The target was ribosomal RNA small subunit methyltransferase G from Mycobacterium.

Target sequence: MTQPLDDAASAIFGPRLELAQCYADWLGTAGVERGLLGPREVDRLWERHVLNSAVIGELLDHGERVVDIGSGAGLPALPLAIARHDLQVVLLEPMLRRVEFLQEVVTDLGLAVEVVRGRAEERSVRERLGGSDAAVSRAVAALDKLAKWSMPLLKREGRMLAIKRGASSR

Starting minibinder sequence: MKLEKLFKLMKLIKNDYIIIIPPKKGDSKDPDKPGKDNPIPMEVIAIDAKGLSIKKGKANDYEEAEKIAEELIKEIEEEEKK

Modelled complex:
Amino acid sequence: MTQPLDDAASAIFGPRLELAQCYADWLGTAGVERGLLGPREVDRLWERHVLNSAVIGELLDHGERVVDIGSGAGLPALPLAIARHDLQVVLLEPMLRRVEFLQEVVTDLGLAVEVVRGRAEERSVRERLGGSDAAVSRAVAALDKLAKWSMPLLKREGRMLAIKRGASSR
Amino acid sequence: MKLEKLFKLMKLIKNDYIIIIPPKKGDSKDPDKPGKDNPIPMEVIAIDAKGLSIKKGKANDYEEAEKIAEELIKEIEEEEKK
């Protein structure tokens, strides 16, 4: 990790930087082994996944309830939760094997993060997770689909944050 | 929204980001059906940390926002070839 990346990590995670490293280790080992992350990403975990996920915390107010839709490997919400312990983070993921990974990470790191297996379209999910302040996603799906998933989970003044990376982050 | 701190952190990471910020749910008559008949103003923000700039575009629906995001990505890629 370069000096500017070390500075960013310190500014974002502060005393939780060691915990963020533990998450990066999960991504680079079990995350790759379980097909959640490509092997070529291992050399770029911090700049492509950990740091750029956590910086979206600057768009979130203190104590907000945040749902990560289709969380996969826990991006962006696990770096967020590590950096911002004031946030009430929920990971929504329909696939059992991904939920198992997320739960293992959450348990190992001692995070107060809820992992929910389900799809945003399900009535039970909307009843359980409705009223969130923000829905976050690394926008791999079309925005209209992300909006259909997000809006039923948000309170009236809630918003969606859809994030794409530029080419230089490849 | 505090874009200044976000921009400073993005400069340290040296990654370019495109952030799509639709309006809040309550700003739309039909928040589940954005589109031409129910326009919802959106801001697409690209942070070109290598060029030390913020690029912005506005869209009135998700399809337009996606096109603007693609255009901003292409602009960043073209600048990197210089």

All structures and outcomes described here were computed predictions of the binding interface, not measurements.

## Mutant 1: Leu9 to Phe

Swapping binder Leu9 to Phe gave no real change in predicted affinity, so the starting design was kept. In the first helix, leucine had rested against target Ile12, Val55 and Glu58. Phenylalanine exchanged the Glu58 contact for Ala11, while binder Met10 lost touch with target Val55. This largely nonpolar patch apparently accepted either hydrophobic side chain.

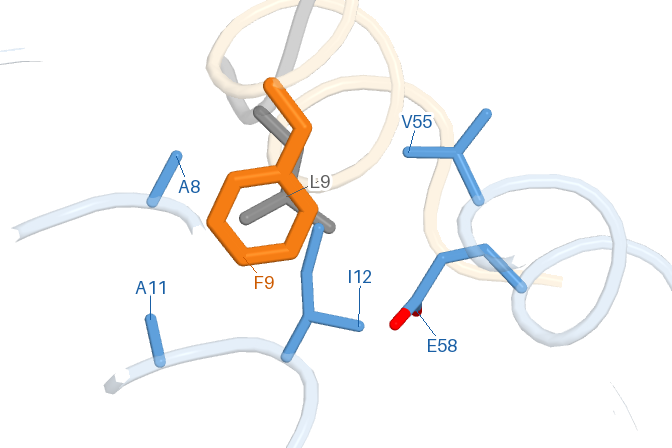
Binder Leu9 to Phe, with the old side chain in gray, the new one in orange, and target Ala8, Ala11, Ile12, Val55 and Glu58 in blue. The close-ups each come from a single predicted structure, whose polar contacts are dashed; the description keeps to bonds found in a majority of the models.

## Mutant 2: Pro23 to Lys

As a result of swapping binder Pro23 to Lys, predicted affinity rose greatly, and this mutant became the best design so far. Proline, in the first strand, had made no steady target contact. Lysine lay against target Met151 and Leu154 and hydrogen-bonded to their backbones, while its own backbone paired with target Gly158. Proline lacks an amide hydrogen, so the gain may have reflected better backbone pairing as well as the new side chain.

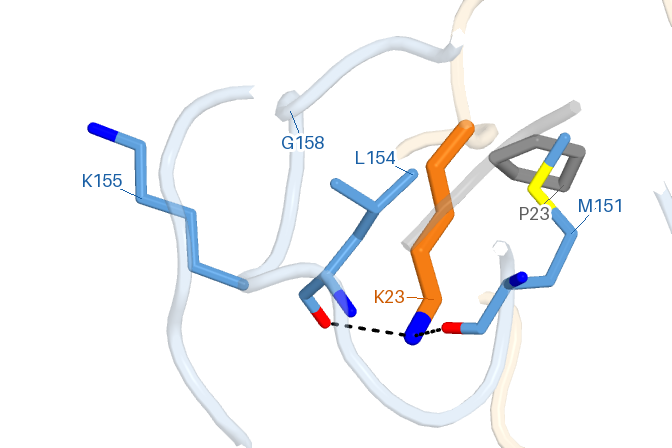
Binder Pro23 to Lys near target Met151, Leu154, Lys155 and Gly158, with the old binder superimposed on the new pose.

## Mutant 3: Glu63 to Leu

Against the best design so far, binder Glu63 to Leu likely tied on predicted binding and was not kept. Glutamate, in the second helix, had only grazed target Asp144. Leucine made fuller contact, but a nonpolar side chain presumably had little to offer a carboxylate.

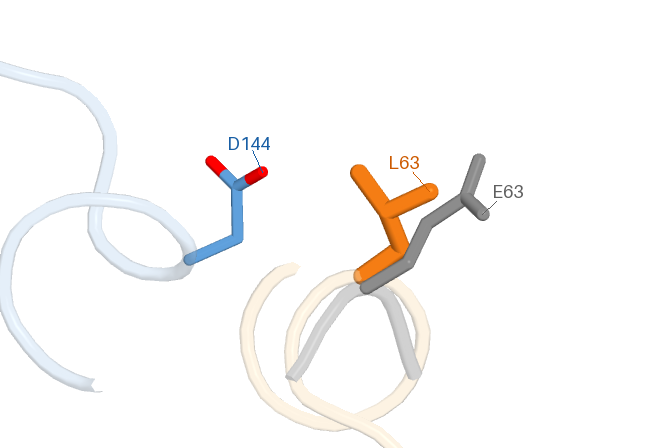
Binder Glu63 to Leu beside target Asp144.

## Mutant 4: Lys23 to Leu

The outcome of binder Lys23 to Leu was a loss of predicted binding, so lysine stayed. Leucine still touched target Met151 and Leu154 and paired with Gly158, but its side chain could not donate hydrogen bonds. Although binder Lys25 took over the bonds to the target's Met151 and Leu154 backbones, the result suggested that they were better supplied from position 23.

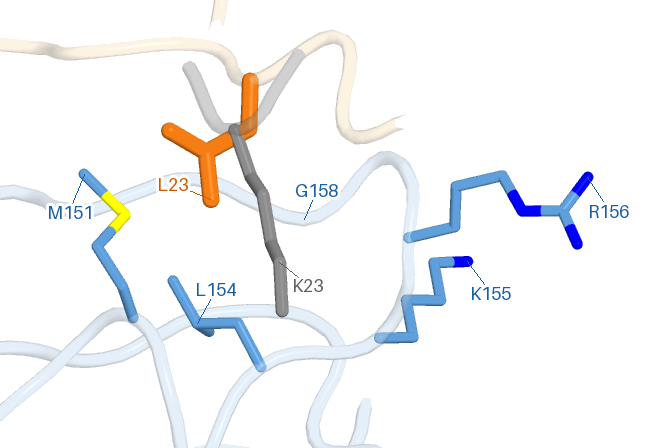
Binder Lys23 to Leu near target Met151, Leu154, Lys155, Arg156 and Gly158.

## Mutant 5: Tyr62 to Arg and Ala65 to Glu

With binder Tyr62 to Arg and Ala65 to Glu, the modelled interaction kept about the same strength, and neither swap was retained. From the second helix, tyrosine had contacted target Asp144, Ala147 and Met151, and alanine had brushed Leu143. Neither replacement held a steady contact. A new backbone hydrogen bond between binder Asn15 and target Gly166 may have compensated, but the contacts did not clearly explain the tie.

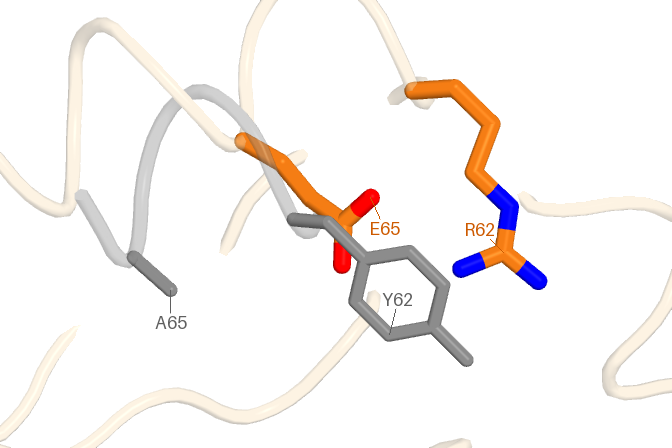
Binder Tyr62 to Arg and Ala65 to Glu, with the old binder superimposed on the new pose and no target residue close enough to draw.

## Mutant 6: Ile19 to Lys

Binder Ile19 to Lys had a large predicted cost for complex formation and was discarded. Isoleucine, in the first strand, had nestled against target Leu143 and Lys164. Lysine preserved the backbone bond to target Ala162, but lost Leu143 and brought its positive charge close to Lys164. Lost hydrophobic contact and charge repulsion probably both contributed.

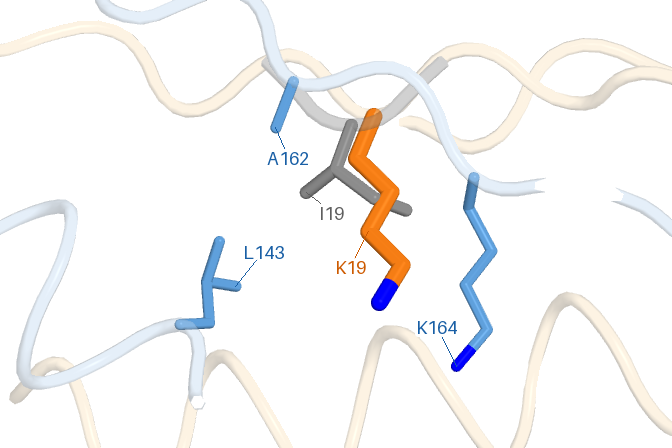
Binder Ile19 to Lys near target Leu143, Ala162 and Lys164.

## Mutant 7: Tyr62 to Lys and Glu63 to Gln

The mutant combining binder Tyr62 to Lys and Glu63 to Gln showed a large loss in predicted affinity and was dropped. Lysine kept contact with target Asp144 and Ala147 but exchanged Met151 for Lys148, while glutamine, like glutamate, only skimmed Asp144. Binder Asp16 also lost target Lys164 and Arg165. Trading a hydrophobic neighbor for a positive one may have hurt, but neither swap could be blamed individually.

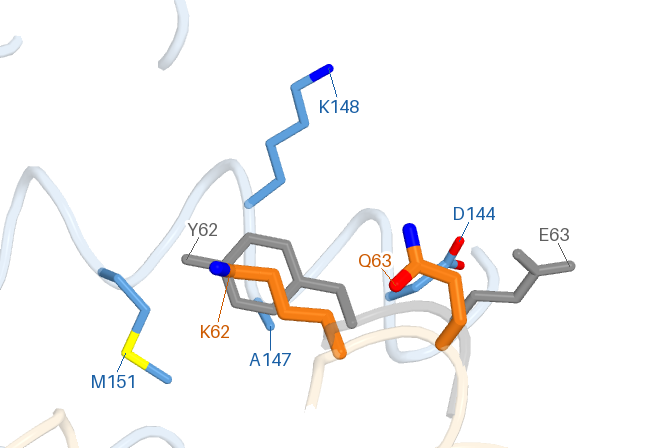
Binder Tyr62 to Lys and Glu63 to Gln near target Asp144, Ala147, Lys148 and Met151.

## Mutant 8: Ile18 to Lys and Tyr62 to Trp

As a result of binder Ile18 to Lys and Tyr62 to Trp, predicted affinity fell, and both swaps were set aside. In the first strand, lysine kept isoleucine's contacts with target Ile56 and Leu59, reached Ile163 and hydrogen-bonded to Asn52. Tryptophan touched the same residues as tyrosine. Placing a charge among hydrophobic side chains was a plausible cause, although an effect of the larger ring could not be excluded.

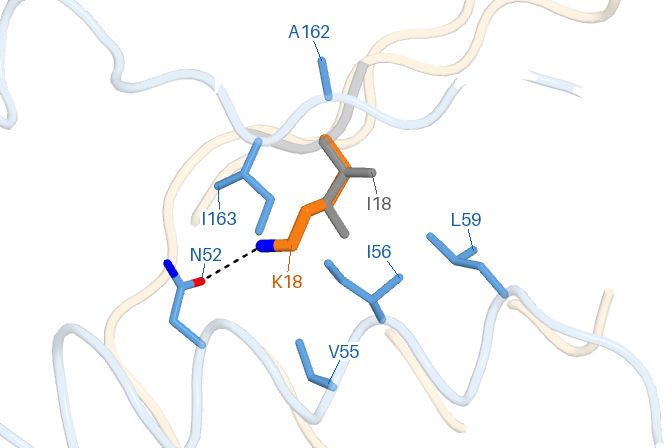
Binder Ile18 to Lys near target Asn52, Val55, Ile56, Leu59, Ala162 and Ile163.

## Mutant 9: Asp16 to Ser

Binder Asp16 to Ser likely matched the best design so far in predicted binding and was not adopted. The loop aspartate had lain against target Ile163, Lys164 and Arg165, whereas the shorter serine made only glancing contacts. New hydrogen bonds between binder Asn15 and target Gly166 may have offset the loss.

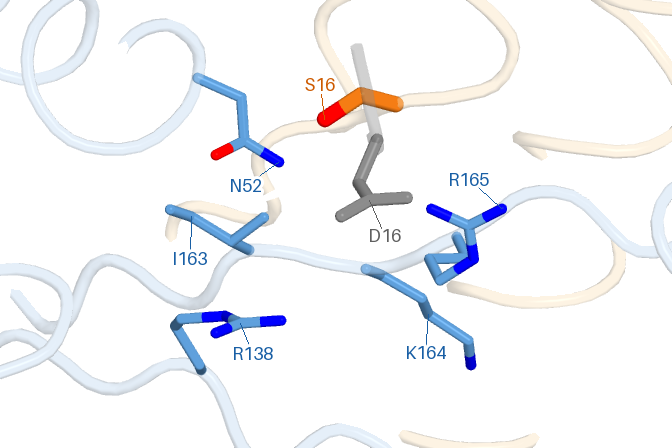
Binder Asp16 to Ser near target Asn52, Arg138, Ile163, Lys164 and Arg165.

## Mutant 10: Leu6 to Phe

The outcome of binder Leu6 to Phe was weaker predicted binding, so leucine remained. Both side chains met target Val55, Glu58 and Leu59 from the first helix. Elsewhere, binder Met10 gained contact with target Val55, and binder Ile18 lost target Ile56. The bulkier ring may therefore have disturbed the neighboring fit.

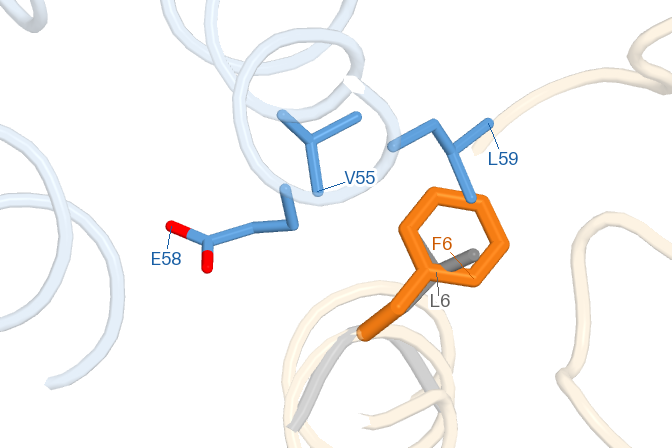
Binder Leu6 to Phe near target Val55, Glu58 and Leu59.

## Mutant 11: Pro22 to Val

With binder Pro22 to Val, the modelled interaction gained strength, making this the best design so far. Proline had only brushed target Met151, Gly158 and Arg159, whereas valine settled against Glu157 and Arg159. Target Glu157 also gained a backbone hydrogen bond with binder Lys23 and a salt bridge with binder Lys24. Valine favors extended conformations and probably helped this end of the first strand align with the target.

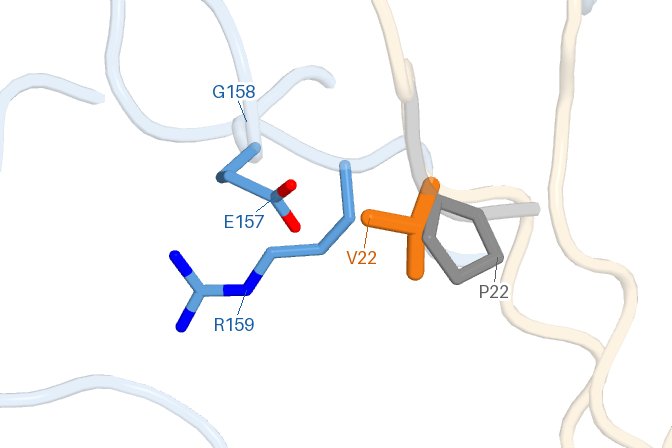
Binder Pro22 to Val near target Glu157, Gly158 and Arg159.

## Mutant 12: Tyr17 to Leu

Binder Tyr17 to Leu made no real difference to predicted complex formation and was not kept. Leucine touched target Lys164 instead of Gly166, and the backbone hydrogen bond to Lys164 persisted. This strand position seemed to depend more on its backbone than on an aromatic ring.

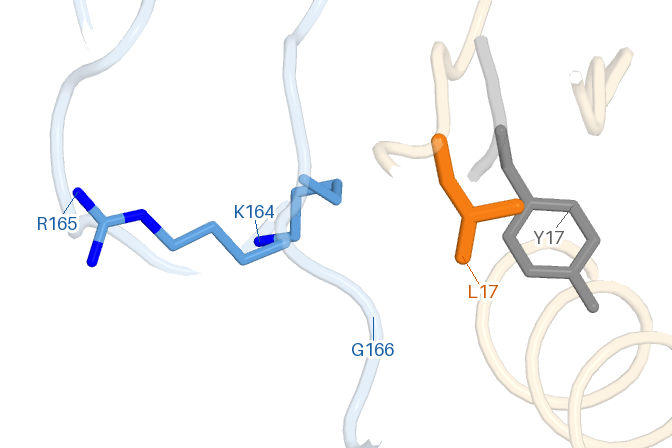
Binder Tyr17 to Leu near target Lys164, Arg165 and Gly166.

## Mutant 13: Leu12 to Gln

Swapping binder Leu12 to Gln left predicted affinity essentially unchanged, and leucine was retained. Both residues reached target Pro4 and Ala8 from the first helix, suggesting that this site tolerated a polar side chain of similar size. A salt bridge appeared between binder Lys2 and target Asp61 without evident net benefit.

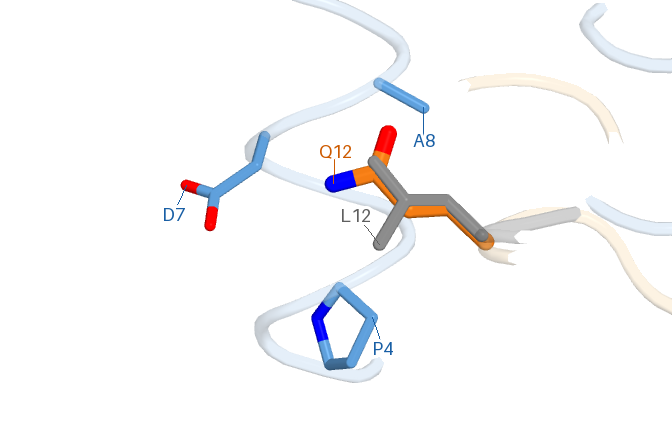
Binder Leu12 to Gln near target Pro4, Asp7 and Ala8.

## Mutant 14: Ile21 to Met

After binder Ile21 to Met, predicted affinity was neither gained nor lost, so isoleucine stayed. Methionine preserved the strand's backbone bond and contact with target Met160 but lost Met151, while binder Glu66 gained a hydrogen bond to the backbone of target Leu143. Either hydrophobic residue appeared adequate with the strand pairing intact.

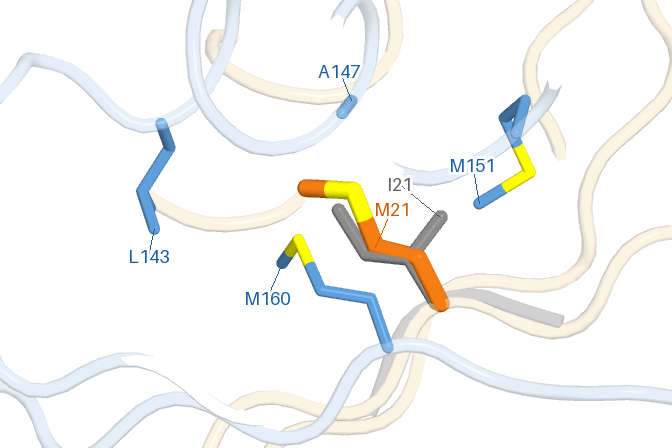
Binder Ile21 to Met near target Leu143, Ala147, Met151 and Met160.

## Mutant 15: Ile40 to Leu and Ala49 to Gly

Against the best design so far, binder Ile40 to Leu with Ala49 to Gly likely won on predicted binding, and both swaps were carried forward. Neither loop position had previously held a steady target contact. Leucine now reached target Met151, while glycine remained unengaged. Elsewhere, binder Ile13 gained target Ala8, and binder Asp32 lost target Lys148. Added hydrophobic contact was one possible explanation, but glycine might also have eased the loop geometry, and the swaps were not tested separately.

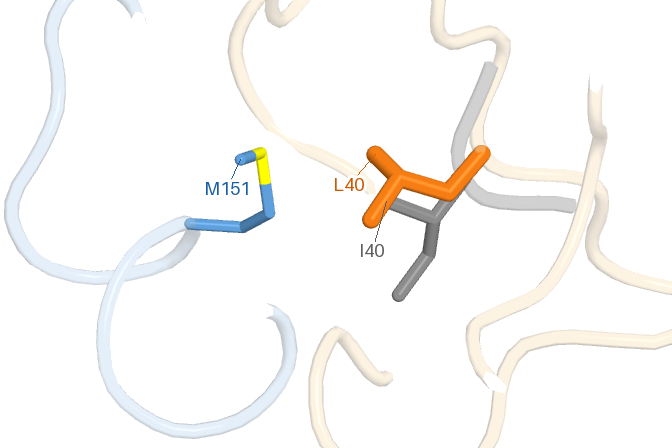
Binder Ile40 to Leu beside target Met151.

## Mutant 16: Gly35 to Thr

The outcome of binder Gly35 to Thr was no real change in predicted binding, and glycine was kept. Neither residue engaged the target steadily from this loop. The contact between binder Asp32 and target Lys148 returned, apparently to little effect.

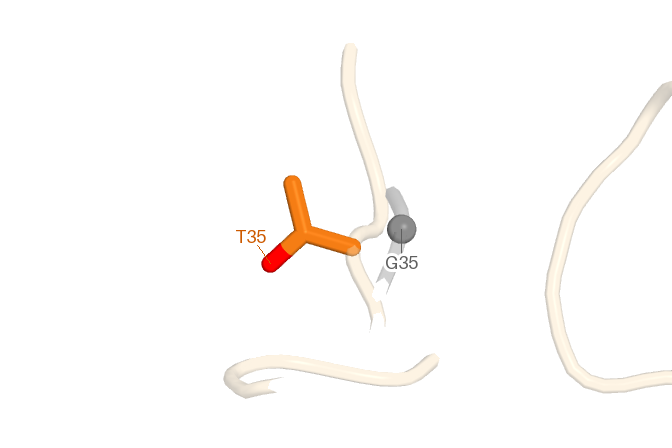
Binder Gly35 to Thr, with no target residue close enough to draw.

## Mutant 17: Gly26 to Trp

With binder Gly26 to Trp, the modelled interaction kept the strength of the best design so far, which remained in place. The loop glycine had scarcely reached target Arg156, whereas tryptophan lay against it. Aromatic rings can pair favorably with arginine, but this contact brought no clear advantage.

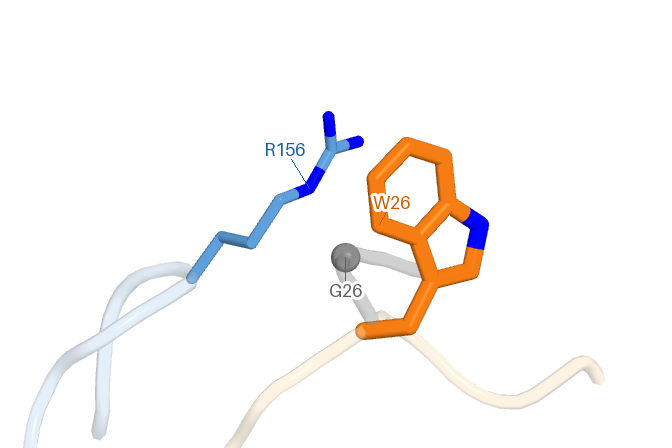
Binder Gly26 to Trp beside target Arg156, with the old binder superimposed on the new pose.

## Mutant 18: Ala69 to Met

Binder Ala69 to Met had no appreciable consequence for predicted complex formation and was not retained. Alanine had just grazed target Leu143 from the second helix, while the longer methionine contacted both Leu143 and Lys164. The contacts did not explain why this added reach failed to help.

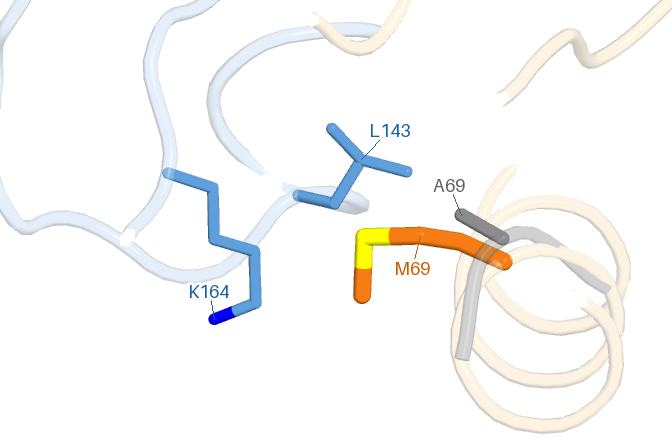
Binder Ala69 to Met near target Leu143 and Lys164.

## The resulting design

The best design overall was mutant 15, which carried Pro22 to Val, Pro23 to Lys, Ile40 to Leu and Ala49 to Gly. Its predicted binding was far better than that of the starting design, and its interface was modelled with confidence.

Final sequence: MKLEKLFKLMKLIKNDYIIIIVKKKGDSKDPDKPGKDNPLPMEVIAIDGKGLSIKKGKANDYEEAEKIAEELIKEIEEEEKK

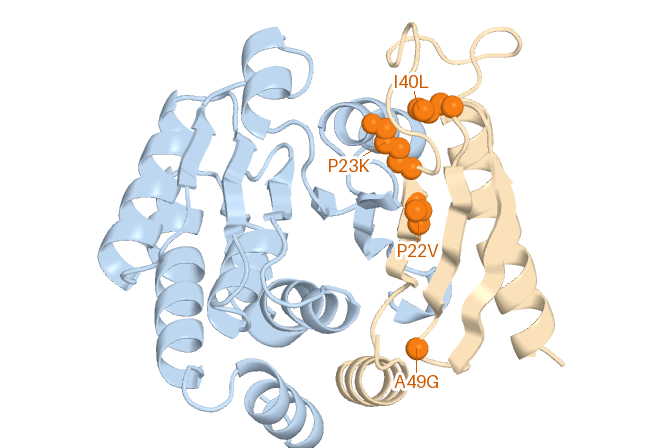
The whole final complex, with the target in pale blue, the binder in pale orange and side chains that differ from the start as orange spheres.

The predictions favored a binder whose first strand paired with the target backbone, joining binder positions 17, 19 and 21 to target Lys164, Ala162 and Met160, and position 23 to Glu157 and Gly158. Both gains traceable to single swaps replaced prolines in this strand. Valine suited position 22, and position 23 preferred lysine, which could hydrogen-bond to the backbones of target Met151 and Leu154. Binder Lys24 added a salt bridge to target Glu157.

Around this strand, the predictions favored hydrophobic side chains: isoleucine at binder position 19 against target Leu143, isoleucine or methionine at 21 against Met160, leucine at 6 against Leu59, and leucine or phenylalanine at 9 against Ile12 and Val55. Binder Leu40, beside target Met151, was favored in combination with binder Gly49. Extra contact from binder positions 26, 63 and 69 brought no clear benefit. The predictions argued against proline at 22 or 23, a positive charge at 19 and a bulky ring at 6, and, less certainly because the swaps came in pairs, against lysine at 18 or 62.